Researcher: The target is a DUF4440 domain-containing protein from Euechinoidea, and its site spans a helix and neighbouring strands. The binder is a nanobody, numbered sequentially rather than by an antibody scheme.

Target: MACATSTNTGNDELDVSITEAIVQAHSMYDELYNSRQLEKMVDSIYAEDCCVMMEGRDVIRGRKELLELLCGFSKDPSHHRVESNAMEIREITAPGQRIYELGRYSFFDIPNTGRADGRHVIVWTRIGGKYFITLQSINPIT

Starting nanobody: QVQLQESGGGLVQAGGSLRLSCAASGNTSLLLRMGWYRQAPGKEREFVAAIFYNGRTDYADSVKGRFTISRDNAKNTVYLQMNSLKPEDTAVYYCASGEDAYWGQGTQVTVSS

Here is the predicted structure of the unmutated complex.
């Protein structure tokens, strides 16, 4: 675990470069989803062995199953346009190997209701120098 | 691990303007969403505005067009520009961060007619 010596007084501070990578990953998610580049989104942001949990469904495992879900999911008018943001990010495994995020998402331009919101918990794992989603639990609010 | 300090409150006449500031310290990973809430005497605390690290914003309907939230990420500071103030804007304004887990002490805004 401790591979290098350093001062312990600031160890709760997450490296800003990691925080900015997650912020940029959400921007990429929104751009790719909203332009219906779903395969690129899944390949760029989700790990090959990812797990996604949604109320009322069995666990979605792996990129292929997730892409199949998203193709149908995104055709629903209530899931037409998304905006997603991290709220908080915390380290699980130092140094930055695994982090978890408390985040929010919104769907817009929904016929009759206008907007729907939700929250998610995301575990990001560093693989080959880049962060990928390995676990996501999605919790709609309305 | 997060400290939030509001400033800029005061007494102002209806139609006037105030600018609130919230200086934050602590881990940036806990400051990705920052926002303002307000509480008038005898009322529940209500959402006013929020801003994310990337600049995206949300506003309560009651303040849209009159209030503007902004942030300076280099200073870890969030601002609330309040224009066209009304007596019903009178409240203690609180800064909050993250999933509203961290709160400042509040700053009083009083709008007289």
């Amino acid at each position: 675990m401790a591979c290098a010596t350093s001062t312990n007084t600031g160890n709760d501070e997450l490296d800003v470069s990691i925080t900015e990578a997650i912020v940029q990953a959400h921007s990429m998610y929104d751009e790719l989803y909203n332009s219906r580049q779903l395969e690129k989104m899944v390949d760029s942001i989700y790990a090959e062995d990812c797990c996604v949990m949604m109320e009322g469904r069995d666990v979605i495992r792996g990129r292929k199953e997730l892409l199949e879900l998203l193709c149908g999911f995104s055709k629903d008018p209530s899931h037409h346009r998304v905006e997603s943001n991290a709220m908080e990010i915390r380290e699980i495994t130092a140094p930055g190997q695994r982090i978890y995020e408390l985040g929010r998402y919104s769907f817009f331009d929904i016929p009759n209701t206008g907007r729907a919101d939700g929250r998610h918990v995301i575990v990001w794992t560093r693989i080959g120098g880049k962060y990928f989603i390995t676990l996501q639990s999605i919790n709609p609010i309305t | 691990q997060v400290q939030l300090q509001e400033s800029g409150g005061g007494l102002v006449q209806a139609g006037g303007s105030l600018r609130l500031s919230c200086a934050a310290s602590g881990n940036t990973s806990l400051l990705l969403r920052m926002g303002w809430y307000r509480q008038a005497p005898g009322k529940e605390r209500e959402f006013v505005a929020a801003i994310f690290y990337n600049g995206r914003t949300d506003y309560a309907d009651s303040v849209k067009g009159r209030f503007t939230i902004s942030r300076d990420n280099a200073k870890n500071t969030v601002y609330l520009q309040m224009n066209s103030l009304k007596p019903e804007d009178t409240a203690v304004y609180y800064c909050a961060s993250g999933e509203d887990a961290y709160w400042g002490q509040g700053t009083q805004v009083t709008v007289s007619s």

Modeller: All structures and binding outcomes here are computed predictions, not measurements.

Researcher: In the binder's CDR1, Leu30 contacts target Arg90, and Leu32 contacts target Thr19, Ala86, Met87 and Ile89. Is leucine 30 to serine with leucine 32 to valine an improvement?

Modeller: No, a predicted step backward. Ser30 takes over binder Ser29's backbone hydrogen bond with target Ile89, while Val32 trades target Thr19 for Glu88. Reduced nonpolar packing may matter, but neither mutation is isolated.

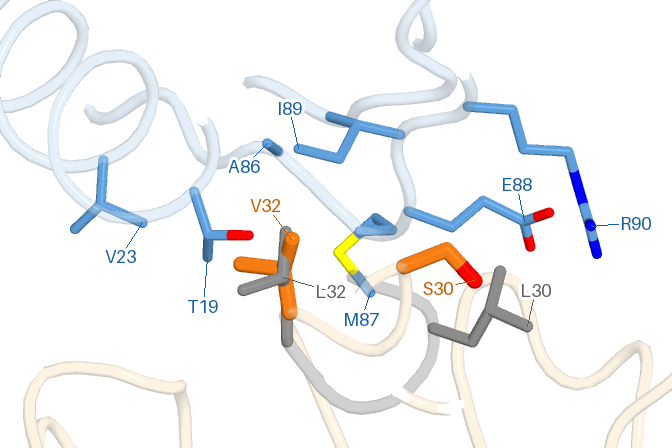
Leucine 30 to serine and leucine 32 to valine near target Met87 and Ile89, with old side chains gray, new ones orange and target residues blue. Throughout, dashed lines are the polar contacts of just the one model drawn; the text follows the consensus of the predictions, so the two can differ.

Researcher: Gly98 in CDR3 grazes target Met87 and Glu88. Does glycine 98 to histidine cost anything?

Modeller: Yes, predicted binding drops. No reliable pose emerges; perhaps there is little room for a ring.

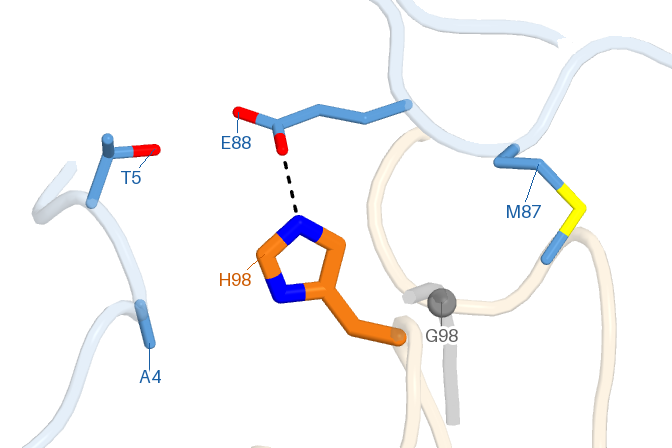
Glycine 98 to histidine near target Met87 and Glu88.

Researcher: Phe52 in CDR2 rests against target Asn85 and Met87; binder Tyr102 hydrogen-bonds to target Arg90. Does phenylalanine 52 to serine with tyrosine 102 to glycine at least match the parent sequence?

Modeller: No, it is predicted to fall far short. Its placement is uncertain, but removing two aromatic rings probably sacrifices contact surface.

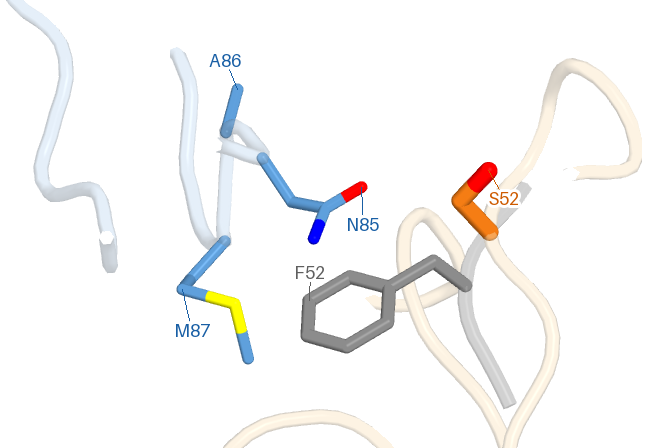
Phenylalanine 52 to serine near target Asn85 and Met87.

Researcher: Is glycine 98 to isoleucine with tyrosine 102 to tryptophan an improvement at those contacts with target Met87, Glu88 and Arg90?

Modeller: No, a large predicted setback, without a dependable pose. The added bulk may crowd that strand.

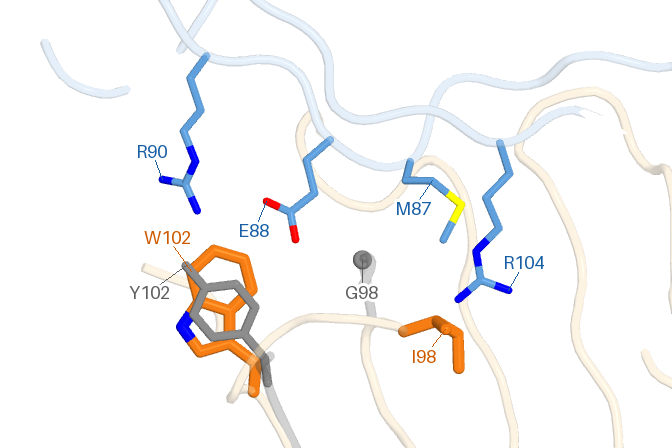
Glycine 98 to isoleucine and tyrosine 102 to tryptophan, overlaid on the parent pose near target Glu88 and Arg90.

Researcher: Binder Asn27 contacts target Asp12 and Glu13. Binder Arg56 forms salt bridges with target Asp30 and Glu83 and hydrogen bonds with Ser84 and Asn85; binder Ala101 has no steady partner. Does combining asparagine 27 to aspartate, leucine 30 to serine, arginine 56 to lysine and alanine 101 to methionine cost anything?

Modeller: Yes, much of the predicted binding. Without a trustworthy pose, the contacts cannot explain it.

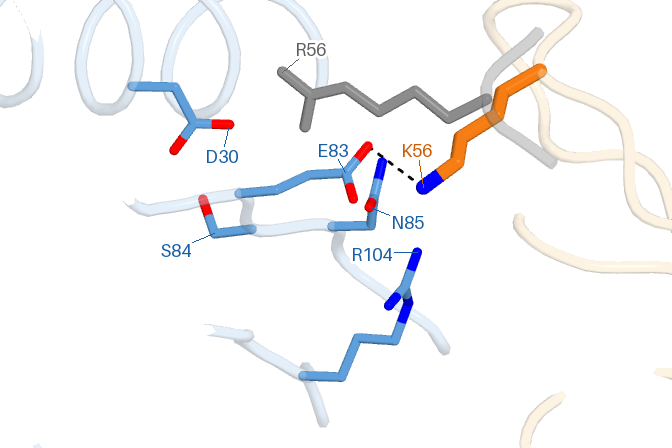
Arginine 56 to lysine near target Asp30 and Glu83.

Researcher: Tyr53 in CDR2 touches Val23 and hydrogen-bonds to Glu20 on the target helix. Take tyrosine 53 to aspartate, leucine 30 to asparagine, arginine 56 to glutamate and alanine 101 to glutamine. Is that design at least as good as the parent sequence?

Modeller: No, modelled binding falls far short. The pose is unresolved, but the new acids could repel target Glu20, Asp30 and Glu83.

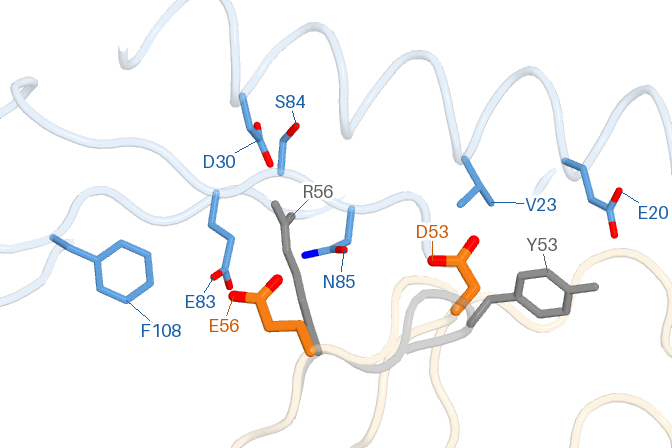
Arginine 56 to glutamate and tyrosine 53 to aspartate, overlaid on the parent pose near target Glu20 and Glu83.

Researcher: Back at the positions contacting the target strand from Glu83 to Arg90, do leucine 30 to serine, leucine 32 to isoleucine, phenylalanine 52 to methionine and arginine 56 to lysine together improve things?

Modeller: No, the prediction is on par. Ile32 and Met52 keep their predecessors' partners, Lys56 still pairs with target Glu83, and Ser30 makes only glancing contact. Similar chemistry at 32, 52 and 56 probably preserves the fit.

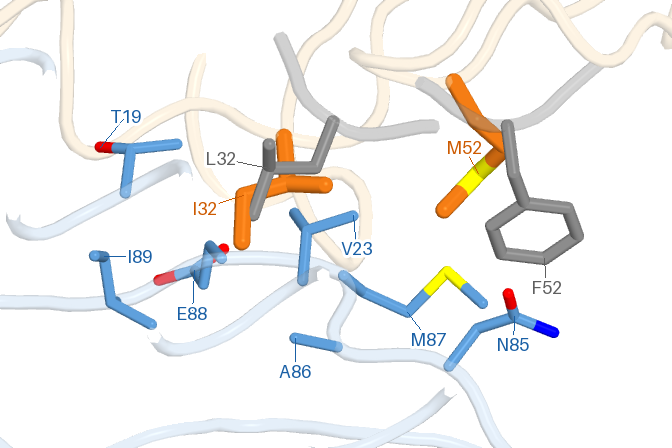
Leucine 32 to isoleucine and phenylalanine 52 to methionine near target Asn85 and Met87.

Researcher: Arg33 in CDR1 lies against target Met87, near the target's likewise positive Arg104. Does arginine 33 to threonine cost anything?

Modeller: No cost; predicted binding holds. Thr33 retains target Met87 and hydrogen-bonds to Ala86's backbone. Losing binder Tyr53's bond to target Glu20 may offset any relief from repulsion.

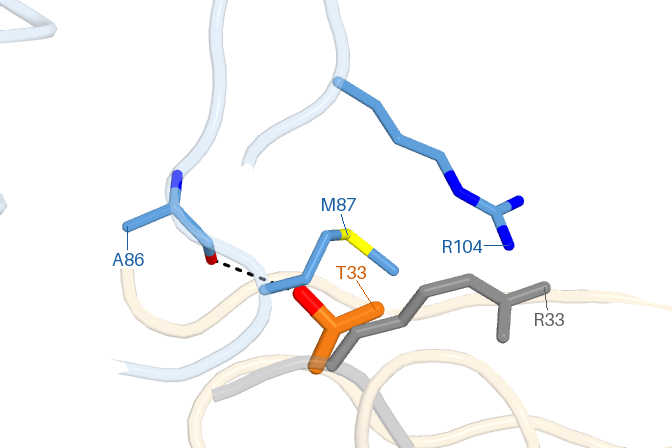
Arginine 33 to threonine near target Ala86, Met87 and Arg104.

Researcher: I need to match the parent sequence. Does tyrosine 53 to arginine, at the contact with target Glu20 and Val23, clear that bar?

Modeller: Yes, a predicted match, though it is not carried forward. Arg53 forms a salt bridge with Glu20 and reaches Val23, apparently covering both of tyrosine's roles.

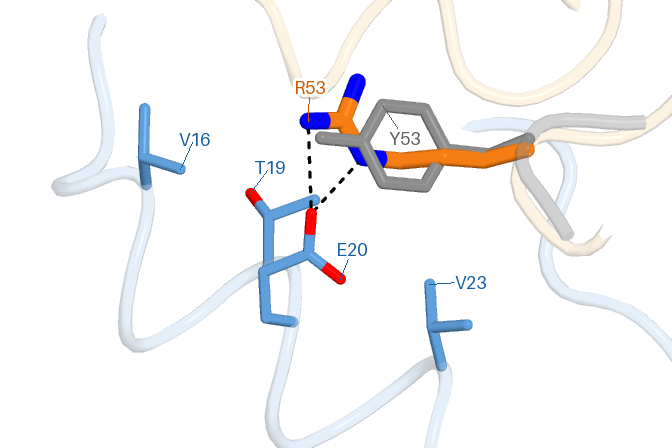
Tyrosine 53 to arginine near target Glu20 and Val23.

Researcher: Binder Thr28 brushes target Val16 and Thr19. Is threonine 28 to leucine an improvement alongside leucine 32 to tryptophan, arginine 33 to methionine and tyrosine 53 to threonine?

Modeller: No, computed binding is far worse. No pose is convincing, though tryptophan may be too large between helix and strand.

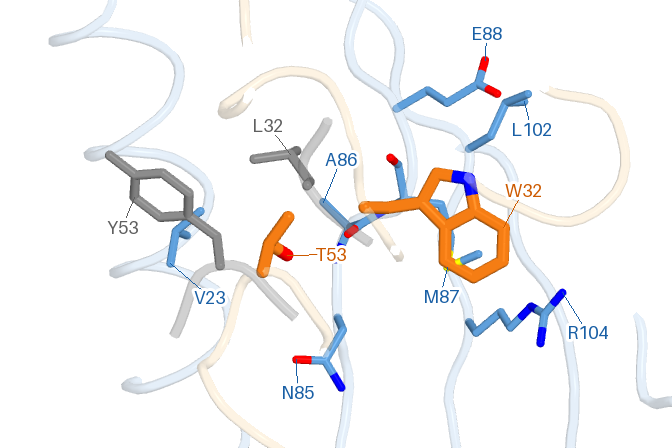
Leucine 32 to tryptophan and tyrosine 53 to threonine, overlaid on the parent pose near target Val23 and Met87.

Researcher: Does leucine 32 to proline cost anything, given leucine's contacts with target Thr19, Ala86, Met87 and Ile89?

Modeller: No, it gains predicted binding and becomes the parent sequence. The pose shifts: Pro32 meets target Ala86, Glu88 and Ile89, binder Ser29 hydrogen-bonds to target Thr19, and binder Leu30 reaches target Ile18. Proline restricts the backbone and may hold CDR1 in a suitable shape.

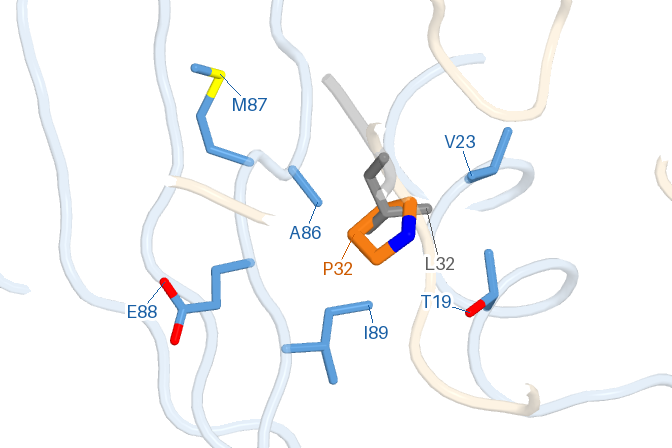
Leucine 32 to proline near target Ala86, Glu88 and Ile89.

Researcher: Binder Tyr53 now contacts target Thr19, Glu20 and Val23. Does tyrosine 53 to histidine at least equal this parent sequence?

Modeller: No, it falls short in the prediction. His53 keeps Thr19 and Glu20 but loses Val23 and the hydrogen bond. A smaller, more polar ring may cover the helix less well.

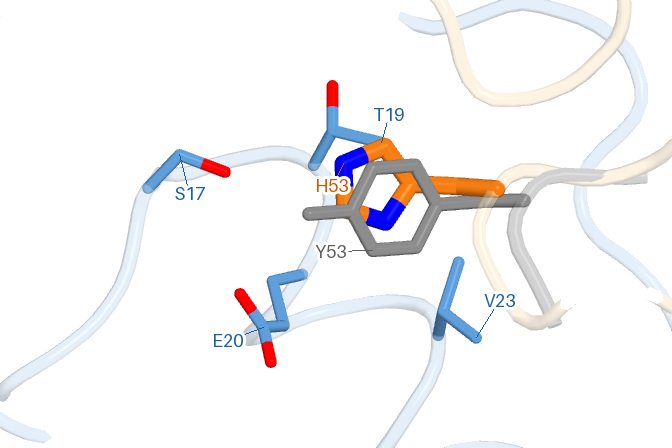
Tyrosine 53 to histidine near target Thr19, Glu20 and Val23.

Researcher: Binder Arg56, Asp58 and Glu99 pair with target Glu83, Arg104 and Arg119 respectively, while binder Ala101 skims target Glu88 and Arg90. Is the combination of arginine 56 to asparagine, aspartate 58 to histidine, glutamate 99 to lysine and alanine 101 to tyrosine better?

Modeller: No, a large predicted step backward. The geometry is uncertain, but removing three salt bridges and placing lysine near target arginines could explain it.

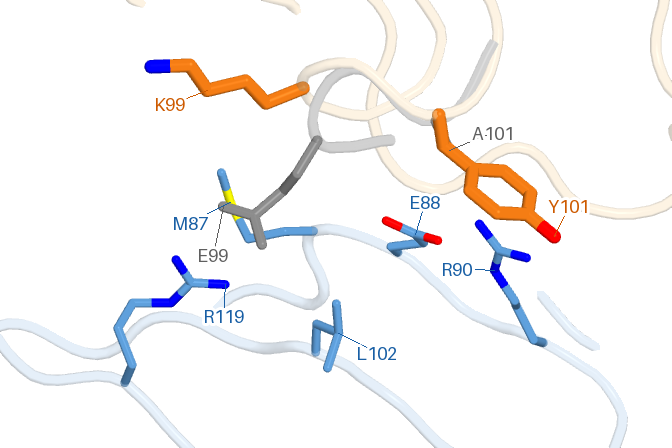
Glutamate 99 to lysine and alanine 101 to tyrosine, overlaid on the parent pose near target Glu88 and Arg119.

Researcher: Binder Ser29 bonds to target Thr19, binder Arg33 and Phe52 share target Met87, and binder Tyr53 covers the helix. Do serine 29 to proline, arginine 33 to histidine, phenylalanine 52 to glutamine and tyrosine 53 to phenylalanine together cost anything?

Modeller: No, predicted binding rises, making this the parent sequence. In a shifted pose, Pro29 meets target Glu88 and Arg90, and His33 retains target Met87. Gln52 touches target Val23 and hydrogen-bonds to Asn85, while Phe53 covers target Val16, Thr19 and Glu20. A stiffer loop and nonpolar helix packing may help, but no single mutation can be credited.

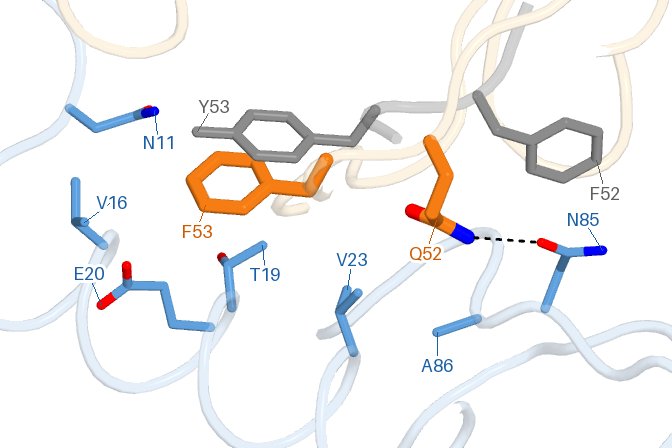
Tyrosine 53 to phenylalanine and phenylalanine 52 to glutamine near target Val16, Val23 and Asn85.

Researcher: Binder Leu30 now nestles against target Asp15, Ile18 and Ile89; binder Arg56 still engages target Glu83, Ser84 and Asn85. Does leucine 30 to alanine with arginine 56 to histidine keep pace with the parent sequence?

Modeller: No, modelled binding falls short. The pose moves, Ala30 contacts target Asp15, Val16 and Thr19, and His56 has no stable partner. Both replacements probably lack the reach for the old contacts.

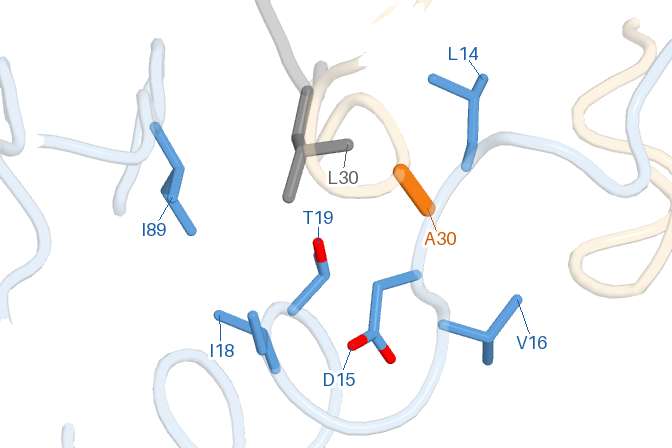
Leucine 30 to alanine near target Asp15, Ile18 and Ile89.

Researcher: Binder Thr28 now grazes target Arg90. Binder Glu99 lies against target Met87 and Leu102, with salt bridges to Arg104 and Arg119. Is threonine 28 to glutamate with glutamate 99 to leucine an improvement?

Modeller: Yes, a predicted improvement, and the new parent sequence. Glu28 rests on target Arg90 and hydrogen-bonds to the backbone of target Glu91, despite their like charges. Leu99 loses the salt bridges but keeps the packing, suggesting this patch suits a nonpolar side chain. Either mutation could drive the gain.

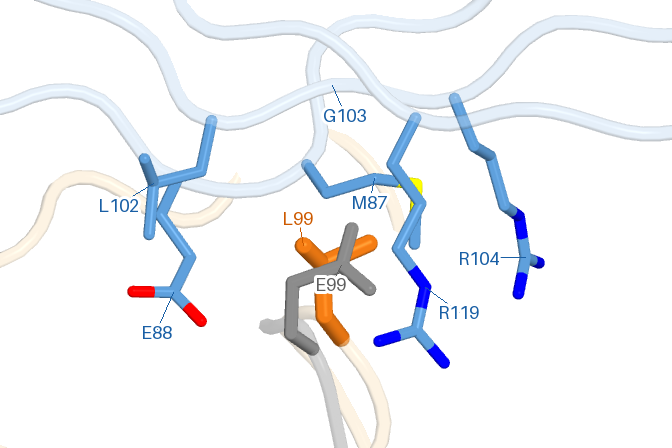
Glutamate 99 to leucine near target Met87, Leu102 and Arg104.

Researcher: Binder Ala101 only brushes target Glu88. Does alanine 101 to threonine cost anything?

Modeller: No cost; expected binding holds. Thr101 stays equally peripheral, and some framework contacts with target Gly10 and Asn11 disappear. The parent sequence stays.

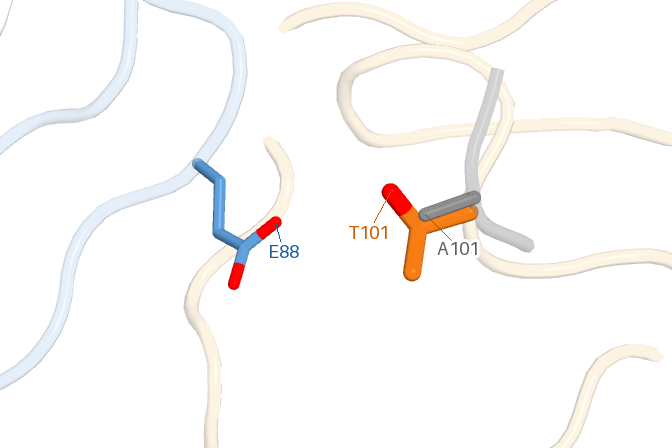
Alanine 101 to threonine near target Glu88.

Researcher: Which design is best overall?

Modeller: The one carrying Glu28, Pro29, Pro32, His33, Gln52, Phe53 and Leu99. It has a confidently modelled interface and is predicted to bind far better than the start.

Final nanobody: QVQLQESGGGLVQAGGSLRLSCAASGNEPLLPHMGWYRQAPGKEREFVAAIQFNGRTDYADSVKGRFTISRDNAKNTVYLQMNSLKPEDTAVYYCASGLDAYWGQGTQVTVSS

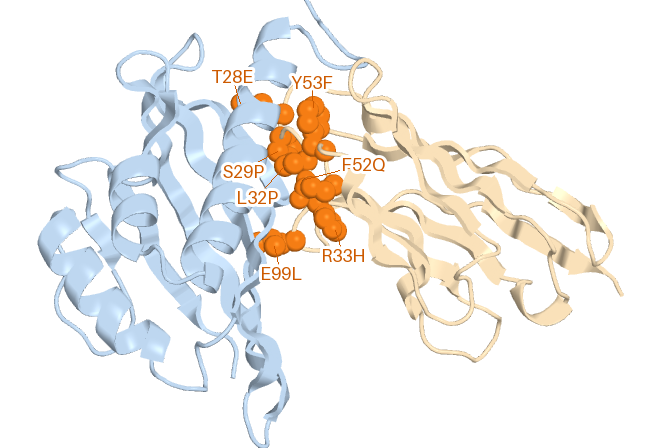
The final complex, with target pale blue, binder pale orange and side chains differing from the start as orange spheres.

Researcher: What does this target want from a binder?

Modeller: The predictions favor compact packing across the target's helix and its strand from Asn85 to Glu91. In CDR1, that means proline at 32, the only individually isolated gain, with leucine at 30 against target Ile18 and Ile89. Binder Glu28 and Pro29 cover target Arg90, and binder His33 meets target Met87.

In CDR2, they favor a large side chain such as phenylalanine at 53 on the helix, and enough length at 52 and 56 to reach target Asn85 or Glu83, preferably with positive charge at 56. In CDR3, Leu99 suits target Met87 and Leu102, while binder Tyr102 hydrogen-bonds to target Arg90.

They disfavor bulk at 98 and histidine at 53. With less certainty, because the mutations come in groups, they also disfavor tryptophan at 32, acids at 53 and 56, lysine at 99, and very small residues at 52 and 102.